Client: Which surface of the target does this antibody cover?

Consultant: The target is a GNAT family N-acetyltransferase from Arsenicicoccus. The Fv lies across several of its strands, an acidic loop and the neighbouring helices. All structures and outcomes here are computed predictions about that interface, not measurements.

Client: The target sequence is: MTDVQVTNNPEQHRYEARIDGELAGFAEYQLTDDLAEFTHTEVDPAFEGKGVGSALARYGLDDVREQGTRKVKPTCPFIKGWIERHREYEPLVYGG

The starting Fv, numbered sequentially along each chain, is: VH: QVQLVQSGAEVKKPGASVKVSCKASGYTFTSNDINWVRQATGQGLEWMGGMNPKNGKTGYAQKFQGRVTMTTNTAISTAYMELSSLRSEDTAVYYCVRVANFLTDDGIVVALDPWGQGTLVTVSS VL: QSVLTQPPSASGTPGQRVTISCSGSSSNIGRRGVSWYQQLPGTAPKLLIYSNKKRLSGVPDRFSGSKSGTSASLAIGGLQSEDEADYYCAAKLSIDSFVYVFGGGTRLTVL

Modelled complex:
């Protein structure tokens, strides 16, 4: 049973995490032709401890990598710290 | 040090408008929402609305919809709240407050910190 | 509009432990994190607790928060005269919304 479902909402410029159909968190981004800037990663405290932030980071970074057109600029401190702990994503980082 | 400094006290007549300013320092102004909360003398806190300075989105309490406008000037890191058609019951201290981001192991959570010092608006004939 | 209910007053003597309740609904406290604010006389509110139980840096550990179901509590242990203030709970209506709701406030008197 999948606890956290992540999707991309391009109209809202964010990845969205849902648990049992309820919005549990989101990771906002801003895109240019060459960059995906991850600006904010907010999590609903009601879903604390369920890996919502990690699911958003993994899905969002994997999505940017699969698209293959952009580097990541992690201005959100959560995403920045998450990448520092998951160094396999460092080649995706702008300037990294 | 993050700081919100508001404009000074105002005295207005019924039917007028007031515009309170809130200058932010010590952080990147566009990284956080700004909220406005008022408090009539001896009363509780009343949320008025909020604004995202990065994209200009606003949300207003239903009670103030149509009378309140929240704006920013990002070049000078300043938020504004304008309340029109003032009545005596609008006499209150008006606070701006930042929606602070708190990093946790599983993402960011928010709460209101810091608050401006407050601006007394007195509406009397 | 969703209202958070607090007792209008509370009291204690120095050294005692006092709790202040905040009752809401499934649409606010039940689904959202609760934050707590202290307002000393003549001053702006200050954040004490966020995300139900996390203390802001610099807040003494005698302040603690908890939440169960649709109810939250602020506890103040080792009560001191400077704790005499108004205390407000607050919650955001949804992660997607600007909207905050505040409790009516509790005036704490230190006897």
């Amino acid at each position: 049973m999948t606890d956290v479902q992540v999707t991309n909402n391009p109209e809202q410029h964010r990845y969205e995490a849902r648990i049992d159909g309820e919005l549990a968190g989101f990771a906002e981004y801003q895109l240019t032709d060459d960059l995906a800037e991850f600006t904010h990663t907010e999590v609903d405290p009601a879903f604390e401890g369920k890996g919502v932030g990690s699911a958003l980071a993994r899905y969002g970074l994997d999505d940017v990598r699969e698209q293959g057109t952009r580097k990541v600029k992690p201005t959100c401190p959560f995403i920045k710290g998450w990448i520092e702990r998951h160094r396999e994503y460092e080649p995706l980082v702008y300037g990294g | 040090q993050v700081q919100l400094v508001q404009s000074g006290a105002e005295v207005k007549k019924p039917g007028a408008s007031v515009k309170v300013s809130c200058k932010a320092s010590g952080y990147t102004f566009t990284s956080n929402d700004i909220n406005w909360v008022r408090q009539a003398t001896g009363q509780g806190l009343e949320w008025m609305g909020g604004m995202n300075p990065k994209n200009g989105k606003t949300g207003y309490a239903q009670k103030f919809q149509g009378r309140v406008t929240m704006t920013t000037n990002t070049a000078i890191s300043t938020a504004y709240m304008e309340l029109s058609s003032l009545r005596s019951e609008d006499t209150a201290v008006y606070y701006c407050v930042r929606v602070a981001n708190f990093l946790t192991d599983d993402g960011i959570v928010v709460a209101l910190d810091p608050w401006g010092q407050g601006t007394l608006v007195t509406v009397s004939s | 509009q969703s209202v958070l209910t607090q007792p209008p007053s509370a009291s204690g003597t120095p050294g005692q432990r006092v709790t202040i309740s905040c009752s809401g609904s499934s649409s606010n406290i039940g689904r959202r994190g609760v934050s707590w604010y202290q307002q000393l006389p003549g001053t702006a509110p200050k954040l004490l607790i966020y995300s139900n139980k996390k203390r802001l840096s610099g807040v003494p550990d005698r302040f603690s928060g908890s939440k169960s179901g649709t109810s939250a509590s602020l506890a103040i242990g080792g009560l001191q005269s400077e704790d005499e203030a108004d205390y407000y709970c607050a919650a955001k209506l949804s992660i997607d919304s600007f909207v905050y709701v505040f409790g009516g406030g509790t005036r704490l008197t230190v006897l």

Is heavy-chain G107R predicted to make the binder less effective?

Consultant: Yes, far less effective. This CDR-H3 glycine lies lightly against target T41, V43 and F78, and with arginine the binder has no reliable placement. There is probably too little room for a side chain. The starting design remains the template, meaning the best so far, on which each new mutant is built.

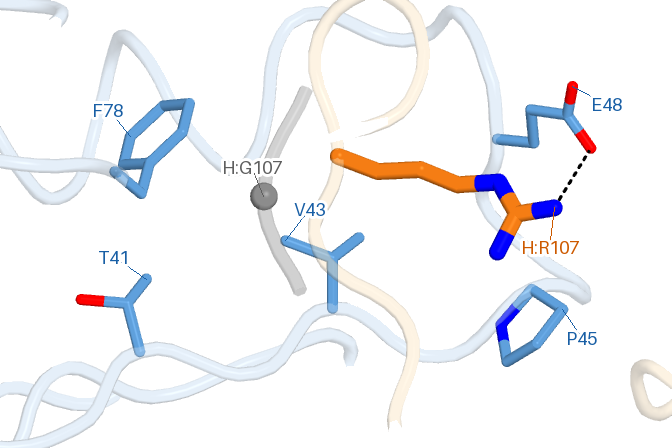
Heavy-chain G107R near target T41, V43 and F78, with the old side chain gray, the new one orange and target residues blue. Dashes in these pictures mark polar contacts in a single prediction; the description keeps to bonds found in a majority of the models.

Client: Is heavy-chain I108W/light-chain G33W a predicted improvement on the template?

Consultant: No, a large step backward. Heavy-chain I108 in CDR-H3 rests against target H40, T41 and P77, and pairs its backbone with target T41 and V43. Light-chain G33 in CDR-L1 grazes target P45. The mutant finds no convincing fit, perhaps through crowding, and either tryptophan could be responsible.

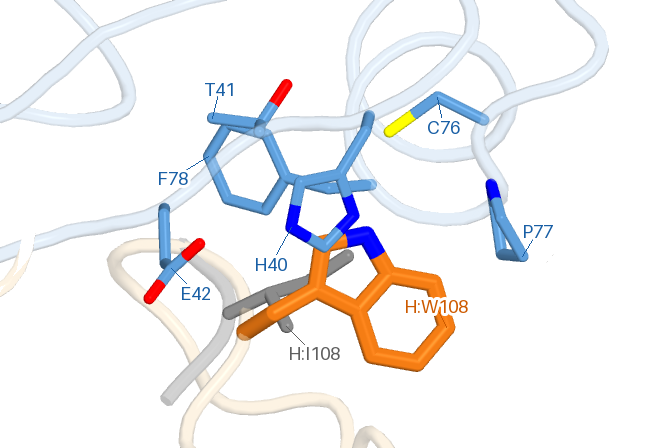
Heavy-chain I108W among target H40, T41, P77 and F78.

Client: How would you describe the impact of light-chain G33D on binding?

Consultant: Negative, according to the prediction. Aspartate sits more closely against target P45 than glycine does, but heavy-chain V109 loses its contact with that proline. The exchange appears to be a poor one.

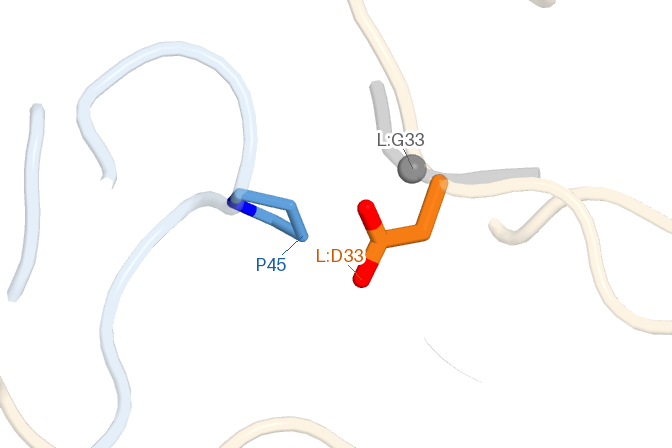
Light-chain G33D beside target P45.

Client: Does heavy-chain D105S/D106N give the target a stronger partner?

Consultant: No, a weaker one is expected. In CDR-H3, heavy-chain position 105 only brushes target F78 either way. Heavy-chain D106, however, touches target G51 and hydrogen-bonds through its side chain to the backbone of target G51, V52 and G53. Asparagine keeps only the bond between its own backbone and target G53. A carboxylate suits a cluster of backbone amides, so its loss is a plausible cause, though the swaps are not separated.

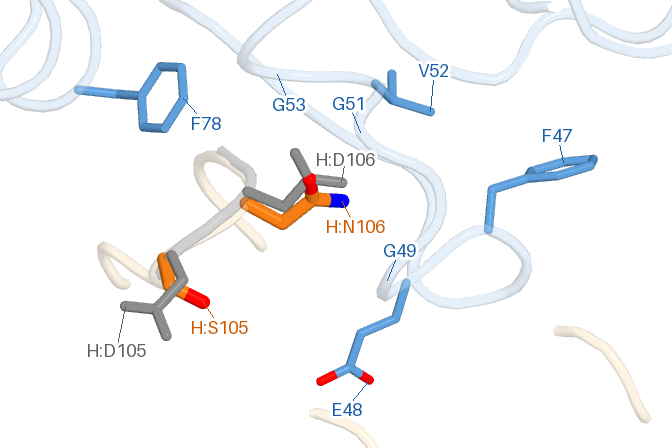
Heavy-chain D105S/D106N with target G51, V52, G53 and F78.

Client: Does light-chain I95F retain less affinity than the template?

Consultant: No, its predicted affinity is about the same. This CDR-L3 isoleucine covers target L23, G25, F26, E42, V43 and D44. Phenylalanine keeps those contacts and adds target A24, so the patch seems to accept either large hydrophobic residue. The template keeps isoleucine.

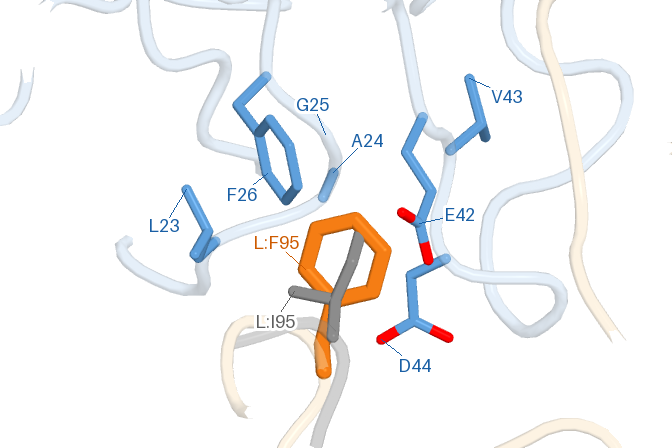
Light-chain I95F over target L23, A24, G25, F26 and V43.

Client: What does heavy-chain N101H/D105E do to affinity?

Consultant: It raises predicted affinity greatly. Heavy-chain N101 in CDR-H3 hardly reaches target H40, whereas histidine settles against it. Heavy-chain E105 skims target F78 just as the aspartate does. Packing by the histidine ring is the visible gain, but neither swap can take sole credit. Both enter the template.

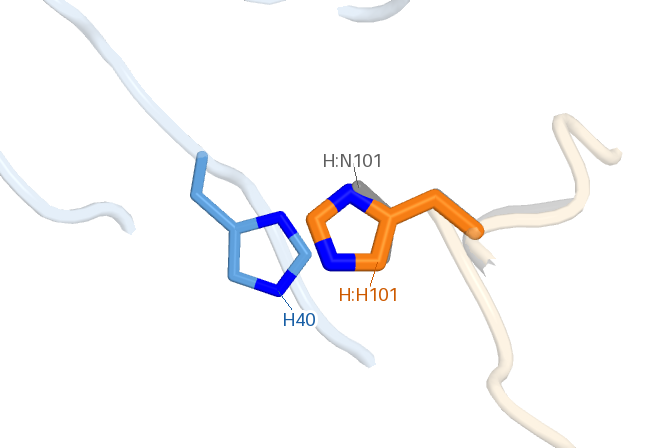
Heavy-chain N101H beside target H40.

Client: Does light-chain R32E render the binder less effective?

Consultant: No, it is predicted to be more effective, and the swap joins the template. The CDR-L1 arginine lies against target D44 and forms a salt bridge with it. Glutamate gives that up and puts like charges close together, which would normally be unfavorable. The contacts do not explain this gain.

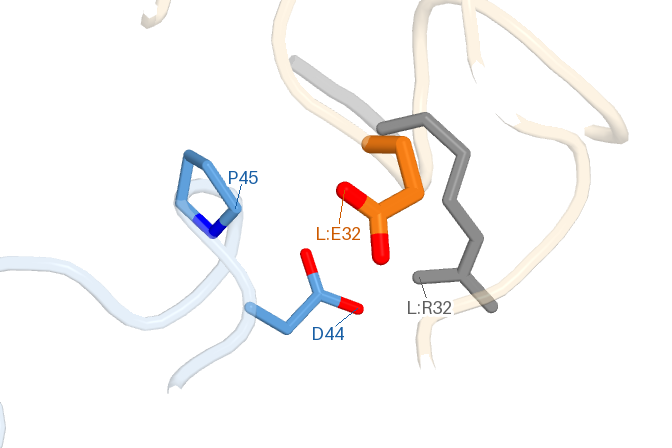
Light-chain R32E near target D44 and P45.

Client: Is the reversion heavy-chain H101N/E105D an improvement on that template?

Consultant: No, a predicted step backward. Heavy-chain position 101 returns to a glancing contact with target H40, and heavy-chain position 105 still grazes target F78 but no longer target R85. Light-chain I95 also comes off target V43. This supports the histidine and glutamate as a pair, and both stay.

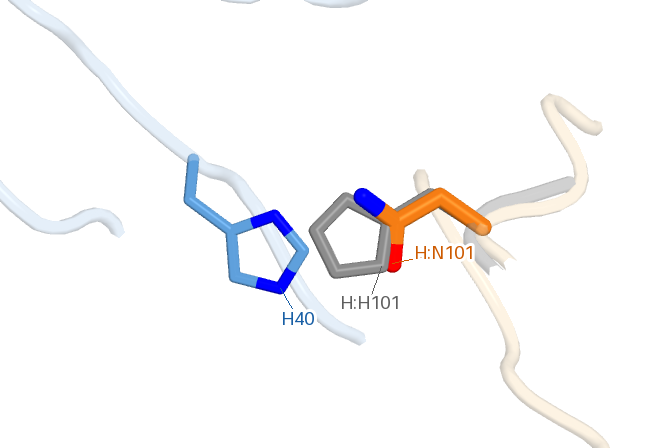
Heavy-chain H101N next to target H40.

Client: What is the impact of heavy-chain G107T on binding?

Consultant: Strongly negative in the prediction. Glycine's light contact with target T41, V43 and F78 gives way to an uncertain binding position. Threonine is small and neutral, so arginine's length and charge are unlikely to be the whole problem here. The loop may need glycine's tiny size or its backbone freedom.

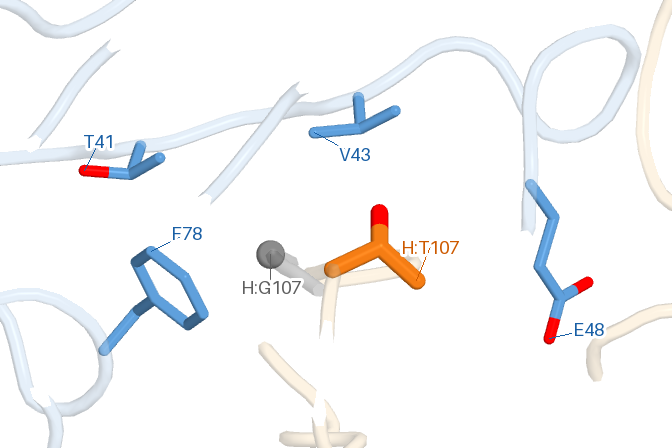
Heavy-chain G107T among target T41, V43, E48 and F78.

Client: Does heavy-chain L103I/G107R make a stronger partner than the template?

Consultant: No, a far weaker one, as modelled. Heavy-chain L103 in CDR-H3 normally leans on target P77 and F78 in a helix, but this mutant cannot be placed with confidence. The arginine alone has the same effect on the starting design, so this says little about the isoleucine.

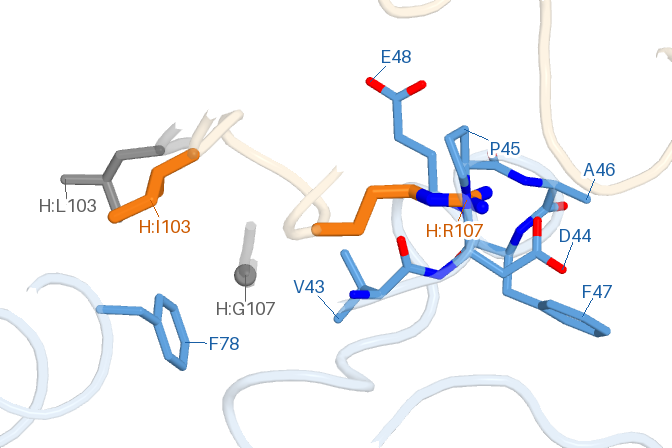
Heavy-chain L103I/G107R laid onto the template's pose, near target V43, P45, E48 and F78.

Client: Does heavy-chain D106V/I108L retain less affinity?

Consultant: Yes, far less is predicted. In this template, heavy-chain D106 hydrogen-bonds to the target backbone from G51 through S54, while heavy-chain I108 touches target H40 and P77 and pairs with the strand. The mutant has no dependable arrangement on the target. Valine's side chain cannot hydrogen-bond, and leucine branches differently from isoleucine; either could matter.

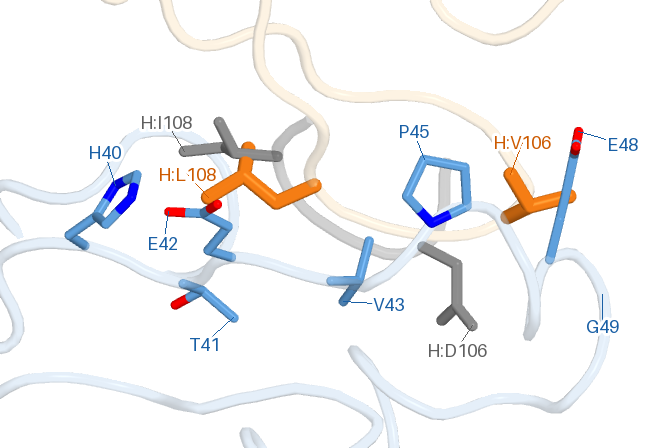
Heavy-chain D106V/I108L laid onto the template's pose, near target H40, T41, V43 and E48.

Client: Is heavy-chain D106S alone predicted to improve on the template?

Consultant: No, it is a large step backward. Serine keeps the backbone pairing with target G53 but loses the side-chain hydrogen bonds to target G51 through S54 and the packing against target G51 and V52. Heavy-chain V110 also leaves target E42. Serine seems to surrender aspartate's grip without supplying another.

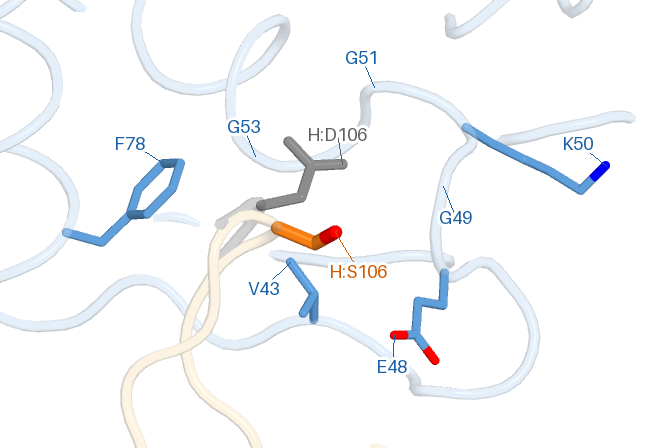
Heavy-chain D106S near target E48, G51 and G53.

Client: How would you describe the impact of heavy-chain F102L/D106Y?

Consultant: Positive for predicted binding, and both swaps are carried forward. Heavy-chain position 102 in CDR-H3 has no lasting target contact either way. The tyrosine trades aspartate's hydrogen bonds for packing against target V43, P45 and E48, and heavy-chain I108 gains target F78. Meanwhile, heavy-chain E105 nears the like-charged target E48, and light-chain K54 and K92 lose their salt bridges to target E48 and E42, respectively. The broad aromatic ring may outweigh those costs, although the leucine could help by reshaping the loop.

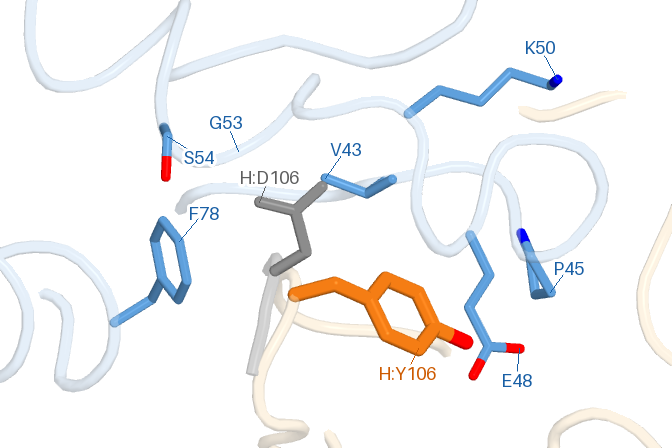
Heavy-chain D106Y with target V43, P45, E48 and G53.

Client: Does heavy-chain V109I/light-chain E32N give the target a stronger partner?

Consultant: No, a weaker one is predicted. Heavy-chain position 109 in CDR-H3 meets target P45 with either residue. Light-chain E32 by now rests against target D44, which asparagine scarcely reaches. Heavy-chain Y106 loses target P45 and heavy-chain I108 loses target F78, although light-chain K92 regains its salt bridge. Looser packing may explain the result, but it cannot be pinned on one swap.

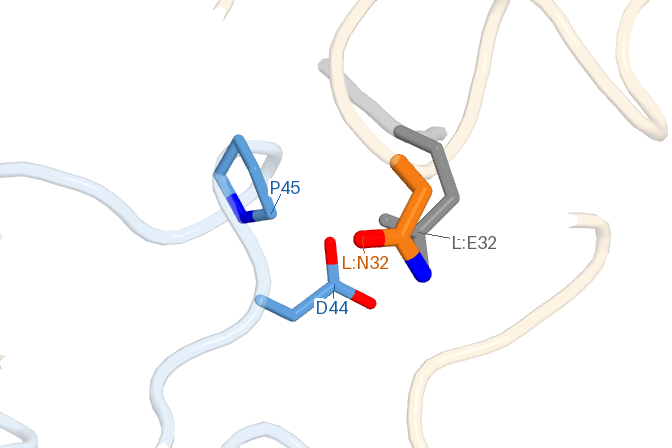
Light-chain E32N beside target D44 and P45.

Client: Does heavy-chain V110I/light-chain I95V retain less affinity than the template?

Consultant: Yes, much less in the prediction, and the binder sits differently. Heavy-chain position 110 in CDR-H3 moves from target E42 to target E88. Light-chain position 95 leaves its broad patch around target F26 and merely grazes target S54 and H86. Valine may underfill that patch, or the new isoleucine may crowd the strand.

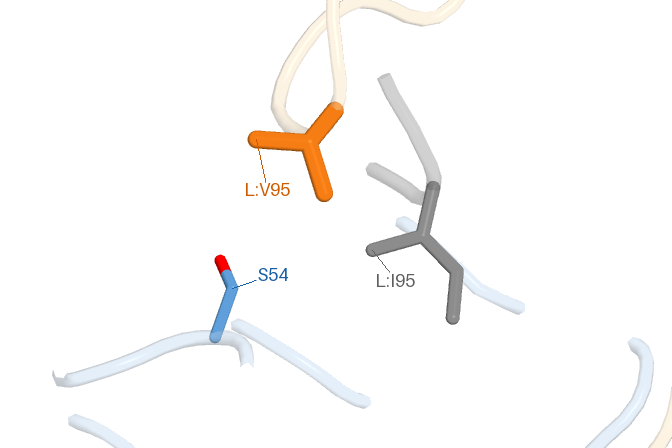
Light-chain I95V near target S54, with the old binder laid onto the mutant's pose.

Client: What does heavy-chain H101L do to affinity?

Consultant: It reduces computed affinity. Leucine still contacts target H40, and the salt bridge from light-chain K92 to target E42 returns, so the contacts offer no clear reason. Histidine's flat, polar ring may suit this spot better than an aliphatic side chain does.

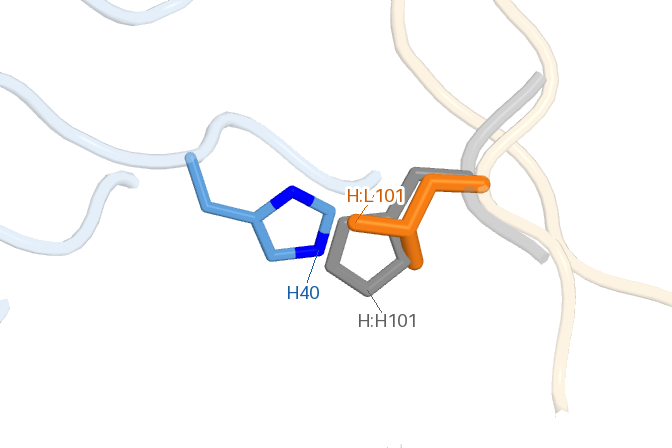
Heavy-chain H101L alongside target H40.

Client: Does light-chain E32I/D96T render the binder less effective?

Consultant: Yes, less effective, as modelled. Isoleucine makes only faint contact with target D44, where glutamate sits closely. In CDR-L3, threonine stays against target L23 but loses aspartate's salt bridge to target R14. Light-chain I95 slips off target E42 and V43, while light-chain K92 recovers its bridge. The missing charge pair and reduced packing may both contribute.

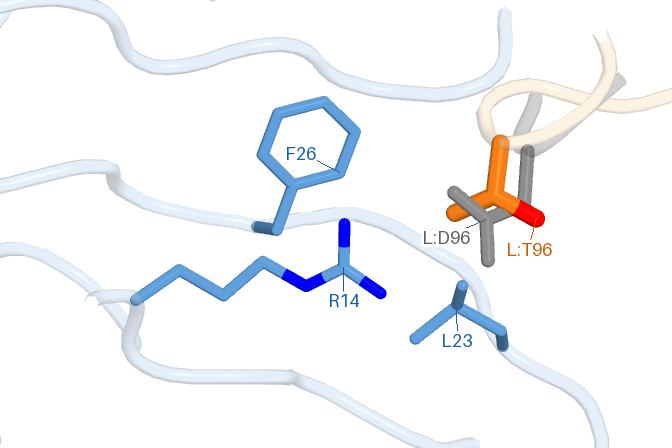
Light-chain D96T with target R14, L23 and F26.

Client: Which design comes out best overall?

Consultant: The one carrying heavy-chain N101H/F102L/D105E/D106Y and light-chain R32E. It is predicted to bind far better than the starting design, with a confidently modelled interface.

Its sequence is: VH: QVQLVQSGAEVKKPGASVKVSCKASGYTFTSNDINWVRQATGQGLEWMGGMNPKNGKTGYAQKFQGRVTMTTNTAISTAYMELSSLRSEDTAVYYCVRVAHLLTEYGIVVALDPWGQGTLVTVSS VL: QSVLTQPPSASGTPGQRVTISCSGSSSNIGREGVSWYQQLPGTAPKLLIYSNKKRLSGVPDRFSGSKSGTSASLAIGGLQSEDEADYYCAAKLSIDSFVYVFGGGTRLTVL

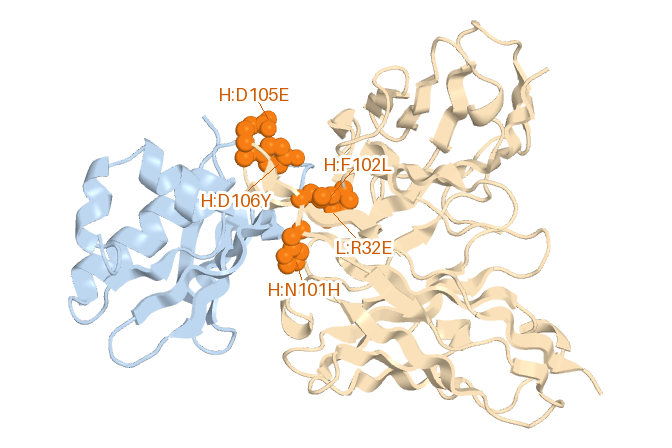
The whole final complex, with the target pale blue, the binder pale orange and side chains that differ from the start as orange spheres.

Client: What does this target want from a binder?

Consultant: The predictions favor a closely fitted CDR-H3. Heavy-chain I108 pairs with the target strand at T41 and V43 and joins heavy-chain L103 against target P77 and F78, while heavy-chain V109 and V110 cover target P45 and E42. Glycine is preferred at heavy-chain 107, and histidine at heavy-chain 101, facing target H40. Heavy-chain 106 seems to need a definite grip, either aspartate on the target backbone or tyrosine against target V43, P45 and E48. The tyrosine's advantage is seen only alongside heavy-chain L102, just as heavy-chain E105 is favored only in a pair with the histidine.

On the light chain, they favor a large hydrophobic residue at 95 and glutamate at 32, and probably aspartate at 96 opposite target R14. They argue against arginine or threonine at heavy-chain 107, serine at heavy-chain 106, leucine at heavy-chain 101 and aspartate at light-chain 33. Changes at heavy-chain 108 to 110 look risky too, though that evidence comes from paired swaps. Charge matching alone is a poor guide on this surface, where the favored design gives up salt bridges and keeps its close packing.